Side-chain swaps in a minibinder against the RimM PRC barrel domain

The target was the PRC barrel domain of ribosome maturation factor RimM from Ligilactobacillus salivarius.

Target sequence: DGNYYHHQIIGLDVFSEDNNYIGVIKEIMSPGANDVWVVKRKGSSDLLLPAIKDVIKKIDLEQNKVIIELLDGL

Starting binder: NIPVLDDEKKAKLDERVKNMEPIKLDSLEDALGYVMEFGEKNGLPLINAEELQEDGSVAAPLKDGVFFYIRKISPDSEKVEAFLLRN

Computed backbone of the complex, before any changes:
Amino acid sequence: DGNYYHHQIIGLDVFSEDNNYIGVIKEIMSPGANDVWVVKRKGSSDLLLPAIKDVIKKIDLEQNKVIIELLDGL
Amino acid sequence: NIPVLDDEKKAKLDERVKNMEPIKLDSLEDALGYVMEFGEKNGLPLINAEELQEDGSVAAPLKDGVFFYIRKISPDSEKVEAFLLRN
Repeated sequence: DGNYYHHQIIGLDVFSEDNNYIGVIKEIMSPGANDVWVVKRKGSSDLLLPAIKDVIKKIDLEQNKVIIELLDGL
Repeated sequence: NIPVLDDEKKAKLDERVKNMEPIKLDSLEDALGYVMEFGEKNGLPLINAEELQEDGSVAAPLKDGVFFYIRKISPDSEKVEAFLLRN
């Protein structure tokens, strides 16, 4: 959750809930109320993930991955 | 479905905002902080991931079809302009 050190998060592989690989977390910004995780993607622009429970679904440090859900523009 | 700000959409946003007064901020991180504060005060939280374009532009979606378009003032600057828009 919000109690992870940045070094634990940087370098995690990012997957969708459908288990599709998205990229790797390369950086964390701390602009205010929520951190923003920067994901480097192969062949695509960087993705900025607000570190909120609606987006970050599971962090699995043993498997070096994080599961995210991307909401349609509600 | 990852929100996408491609070259075509960016060009349309640049046209939409050309006569708008920007909110000037010192960096993307400061702009995201502004967006988060705006969202909290107005009940329009940031709802999704954003794609950071190669030129440093991003569309930051909030609830209810509201979003901020953020772009650098020049390629060499960290400073950005932010524009409040609605779909």

All structures and outcomes were computed rather than measured, with each effect on binding judged from a predicted complex.

The N48R variant was predicted to keep the affinity of the starting design, which remained the incumbent. N48, on the binder's second strand, had rested against target L71 and hydrogen-bonded to its backbone. Arginine touched target L71 and L74 and bonded to the G73 backbone instead, apparently an even exchange.

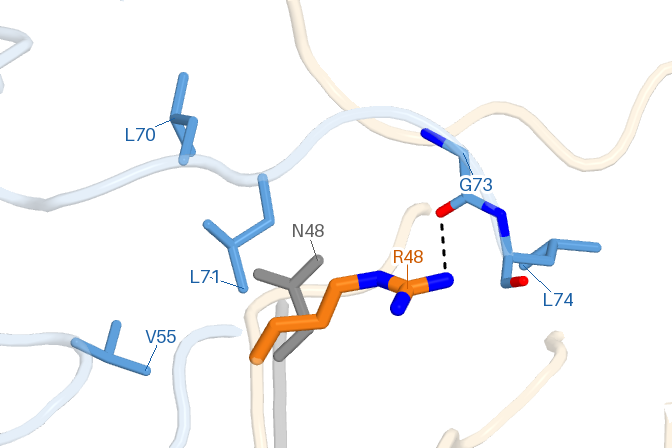
N48R near target L71, G73 and L74, with the old side chain in gray, the new one in orange and target residues in blue. Only one of the repeated predictions is pictured each time, with dashes for its possible hydrogen bonds; only those that persist from model to model count as bonds in the text.

The N48F form performed better than the incumbent in the prediction and replaced it. Phenylalanine left target L71 for L47, and the binder shifted, with its A49 taking over from E50 the backbone pairing with target L48. An aromatic ring against leucine plausibly favored this new alignment of the strands.

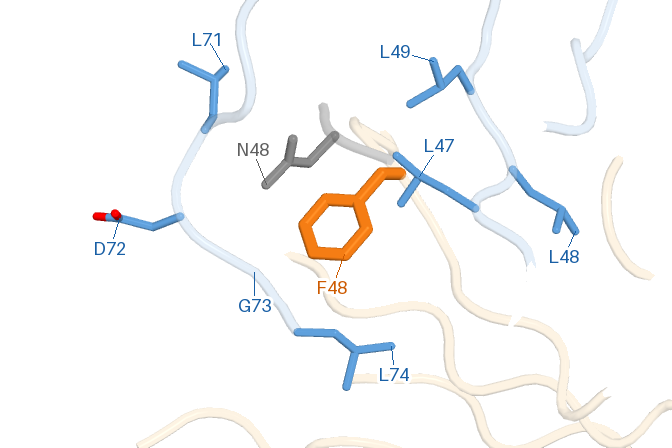
N48F with target L47, L48, L49 and L71.

Modelling indicated that I47Q left the strength of the interface intact, and the swap was not kept. Both side chains lay against target L71 from the binder's second strand. Binder Q53 lost its contacts with target D46 at no evident net cost.

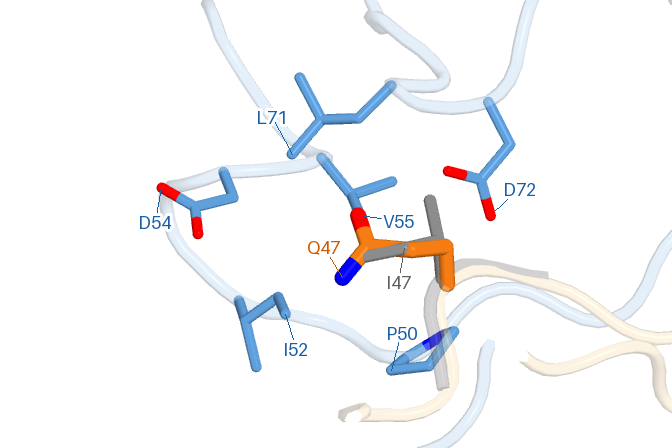
I47Q with target P50, L71 and D72.

A49E and A59W, evaluated together, gave a far looser predicted binder than the incumbent. Binder A49 had paired with and nestled against target L48, while A59, on the third strand, had no consistent contact. The variant could not be placed reliably on the target. Crowding at the paired strands was a possible cause, but neither swap was tested alone.

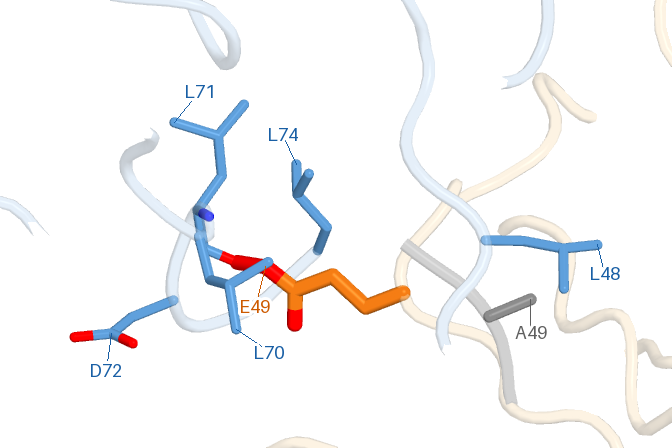
A49E with target L48, L70 and L71.

For F48V with Q53E, the predicted binding outlook was negative. Valine still touched target L47, though it offers less surface than phenylalanine. Binder loop residue Q53 had hydrogen-bonded to target D46, whereas glutamate lay against S44 and S45. Either reduced packing or repulsion from D46 could have been responsible.

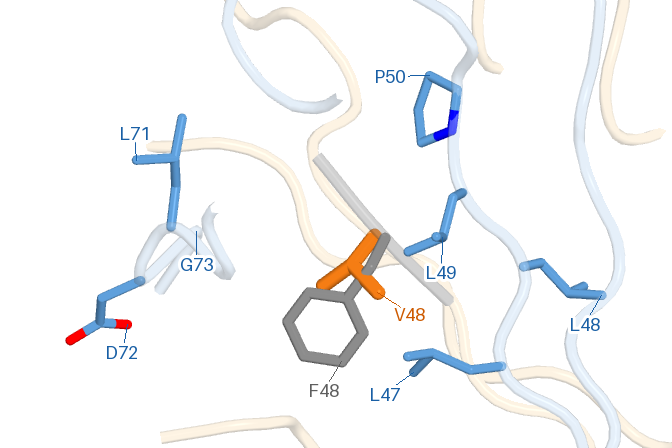
F48V with target L47, L48 and L49.

With E29K and F48Y, the complex was expected to form far less readily. E29, on the binder's second helix, had covered target M29, S30 and P31 and bonded to the S30 backbone; lysine lost that bond and the M29 contact. Tyrosine stayed on target L47, but the binder shifted and its Q53 left target D46. The effects of the two swaps could not be separated.

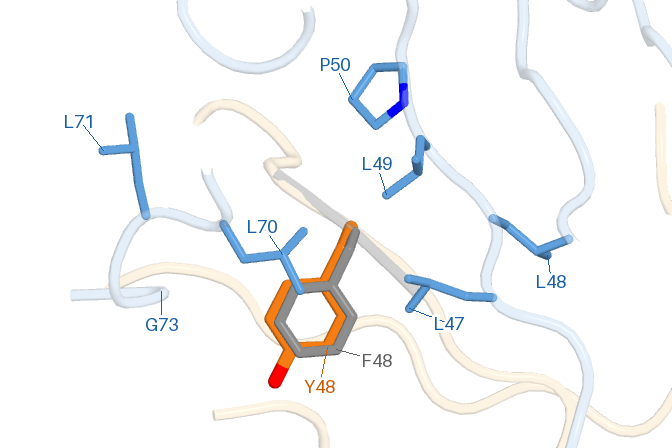
F48Y with target L47, L49 and L70.

The variant carrying K9M and L46F gained slightly in predicted affinity and became the incumbent. Binder loop residue L46 had only grazed target P50 and I52, whereas phenylalanine settled onto P50, as aromatic rings often do with proline. Position 9, on the binder's first helix, had no stable contact before or after, making L46F the likelier, though unproven, contributor.

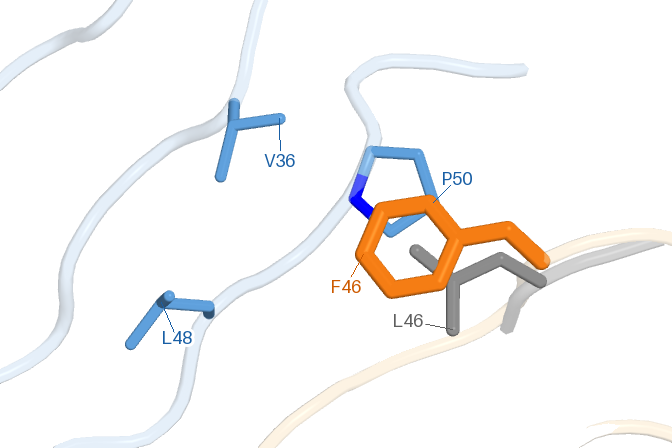
L46F with target V36, L48 and P50.

Against the target, the V4D form was computed to perform worse than the incumbent. Neither residue, in the binder's N-terminal loop, held a steady contact. Elsewhere, binder M36 lost target N34 while F48 and V58 gained contacts, which left the decline unexplained.

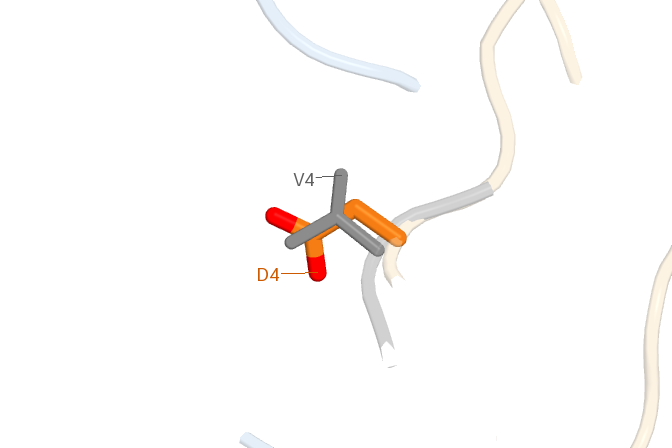
V4D, with no target residue near enough to draw.

In the model, F48M with V58K greatly weakened the interface. Binder F48 had rested on target L47, and V58, on the third strand, had brushed target L48. No reliable bound arrangement emerged, so loss of the ring and a new charge beside leucine both remained possible causes.

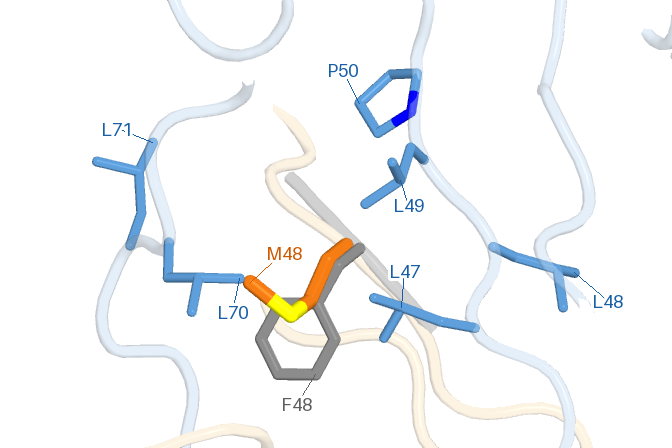
F48M with target L47, L48 and L70.

Evaluation of E51M gave a tighter predicted binder than the incumbent, and the swap was carried forward. On the binder's second strand, E51 had paired its backbone with target D46, with the two negative charges close together. Methionine kept that pairing and the contact with target L48, and also packed against D46. Relief of charge repulsion was the likely benefit.

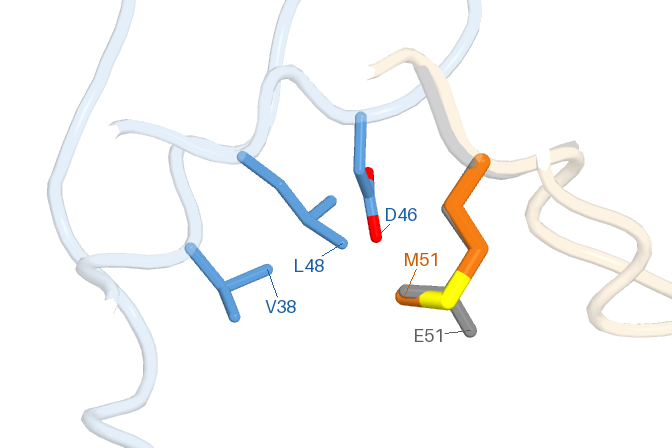
E51M with target V38, D46 and L48.

The computed outlook for L32Y, F46M and M51K together was strongly negative. Tyrosine, on the binder's second helix, retained target M29, P31 and L48, and M46 retained P50. K51 kept its backbone pairing but stopped packing against target D46 and L48. Binder L28, E29 and M36 each lost a contact, suggesting disturbance of both helix and strand, with no single swap identifiable as the cause.

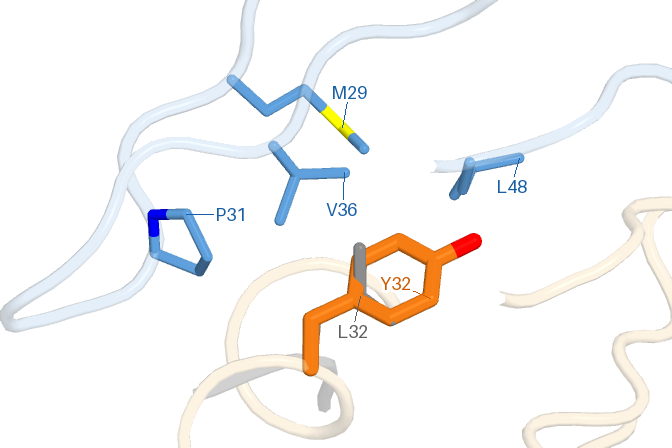
L32Y with target M29, P31, V36 and L48.

After E50L, P61L and N87Q, the complex was predicted to form more readily, and all three entered the incumbent. On the binder's second strand, leucine gave up E50's salt bridge to target R41 and hydrogen bond to S45 for only glancing contacts. L61, on the third strand, skimmed target L74, and the terminal residue stayed out of contact. Binder I2 gained packing against target I22, R41 and L47, so the benefit may have been indirect and could not be assigned to one swap.

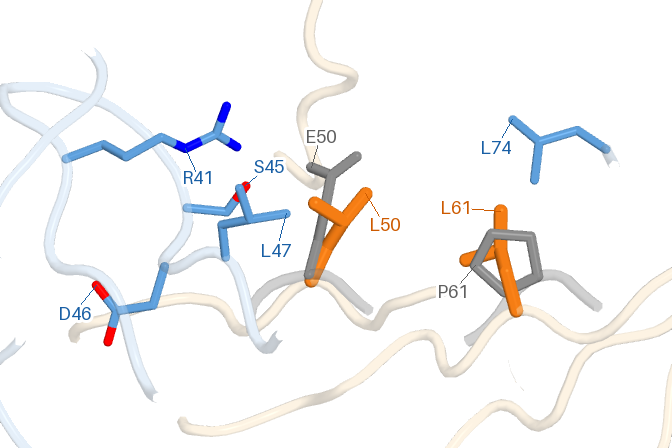
E50L and P61L with target R41, S45, L47 and L74.

The L5N variant suffered a large loss of predicted affinity. In the binder's N-terminal loop, L5 had bonded through its backbone to target S45; asparagine made no lasting contact. Binder I2 also left target I22, L47 and L70. The leucine side chain probably helped to hold the loop in position.

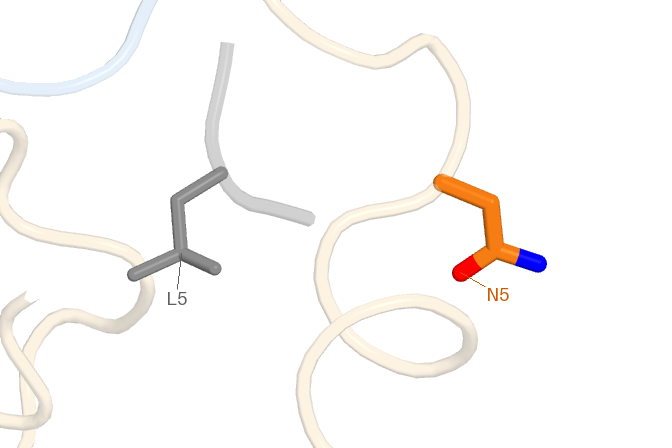
L5N, with the old binder laid onto the new pose and no target residue near enough to draw.

The form with V4W and E29V performed on a par with the incumbent in the model and was set aside. Binder position 4 remained at the fringe of target R41, S44 and S45. V29 kept target M29 and P31 but lost the hydrogen bond to S30, suggesting that this bond was dispensable, at least alongside V4W.

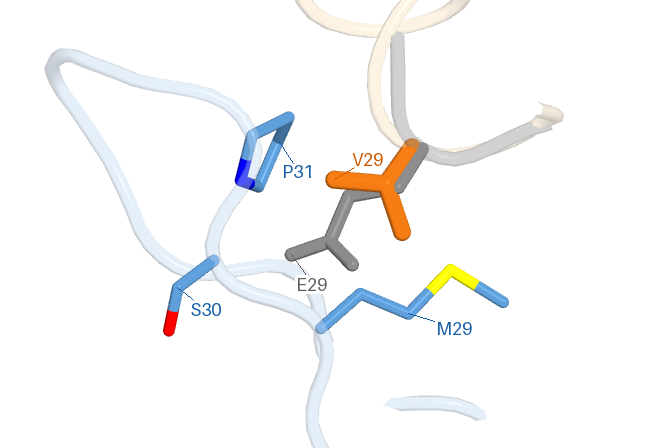
E29V with target M29, S30 and P31.

Modelled again on the current incumbent, I47Q slightly strengthened the interface and was retained. Binder I47 had by then come to lie against target G73, and glutamine reached L71 instead. Earlier, both residues had touched L71, which may explain why the same swap had then made no difference.

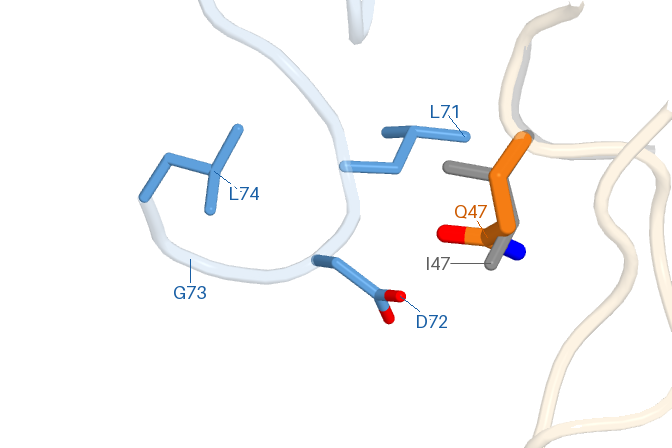
I47Q with target L71, D72 and G73.

G33L yielded a binder predicted to be as tight as the incumbent and was not adopted. On the second helix, leucine turned a marginal contact with target P31 into real packing. Losses elsewhere, including binder Q53's bond to target S44, may have offset this.

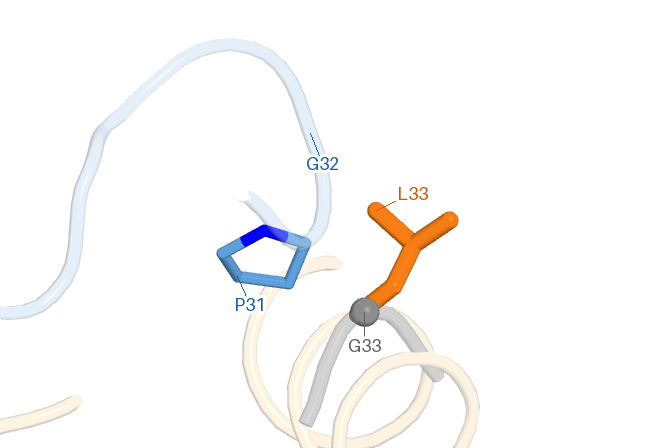
G33L with target P31 and G32.

For Q47W, the modelled binding outlook was negative. Tryptophan spread across target L71, D72 and G73, where glutamine had touched only L71. However, binder I2 lost target L47 and binder Q53 lost its bond to target R41, so the added bulk may have unsettled other parts of the interface.

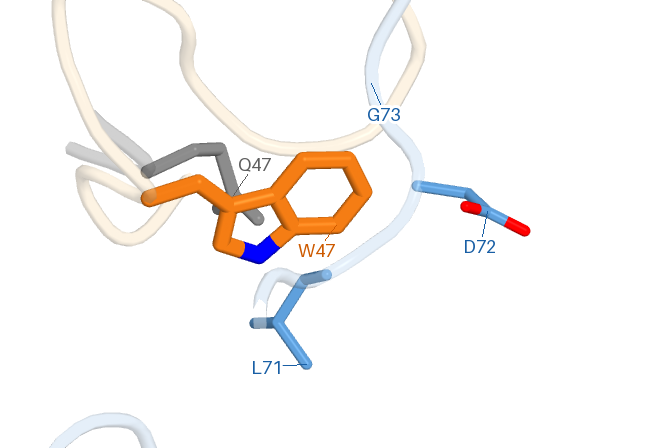
Q47W with target L71, D72 and G73.

With Q53W, the complex was expected to form far less readily. From the loop after the binder's second strand, glutamine had hydrogen-bonded to target D46 and the backbones of R41 and S44. Tryptophan held no steady contact, and binder P3 and L5 lost their backbone bonds to the target too. An amide that both donates and accepts hydrogen bonds appeared to suit this polar site.

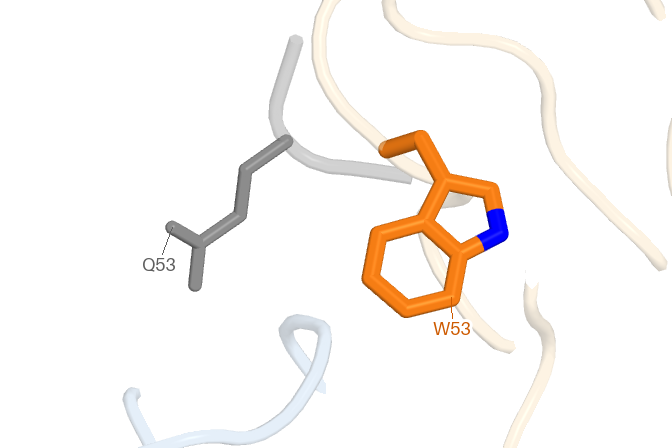
Q53W, with the old binder laid onto the new pose and no target residue near enough to draw.

The I2L variant kept its predicted affinity and did not displace the incumbent. Near the binder's N-terminus, leucine retained target I22 and L70 but lost L47, suggesting that this hydrophobic patch accepted either isomer.

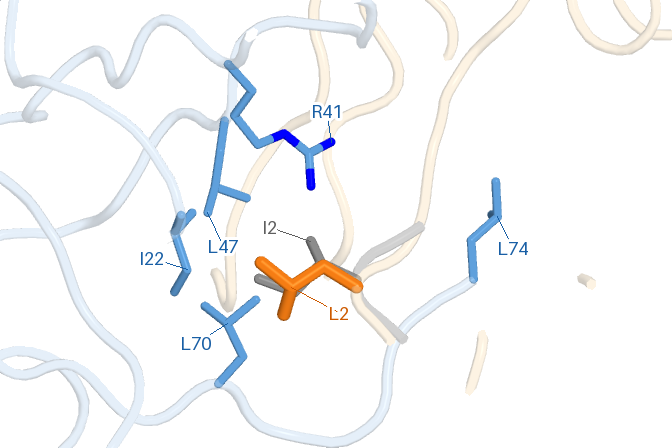
I2L with target I22, L47 and L70.

The best design overall carried K9M, L46F, I47Q, N48F, E50L, E51M, P61L and N87Q. It was predicted to bind far better than the starting design, with a confidently modelled interface.

Final binder: NIPVLDDEMKAKLDERVKNMEPIKLDSLEDALGYVMEFGEKNGLPFQFALMLQEDGSVAALLKDGVFFYIRKISPDSEKVEAFLLRQ

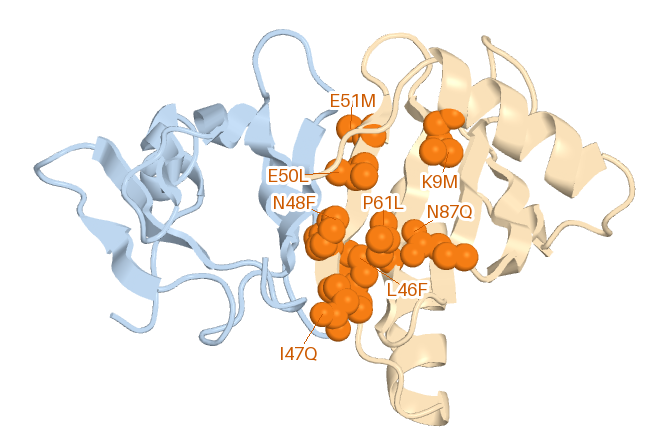
The final complex, with the target in pale blue, the binder in pale orange and side chains that differ from the start as orange spheres.

Taken together, the predictions favored a binder strand paired through A49 and M51 with the backbone of target L48 and D46. Along it, they preferred phenylalanine at binder position 48, against target L47 and L70, and uncharged methionine at 51, followed by glutamine at 53 to bond with target R41, S44 and D46. Glutamine at binder position 47 helped slightly, as phenylalanine at 46 may have done.

Around the strand, the favored designs laid binder L28, E29, L32 and M36 over target M29 to P31, placed an aliphatic residue at position 2 against target I22 and L70, and kept leucine at 5. The predictions argued against acidic residues at binder positions 4 and 51, asparagine at 5, and tryptophan at 47 or 53. Replacing binder F48 or enlarging A49 also fared poorly, although only in variants that carried other swaps.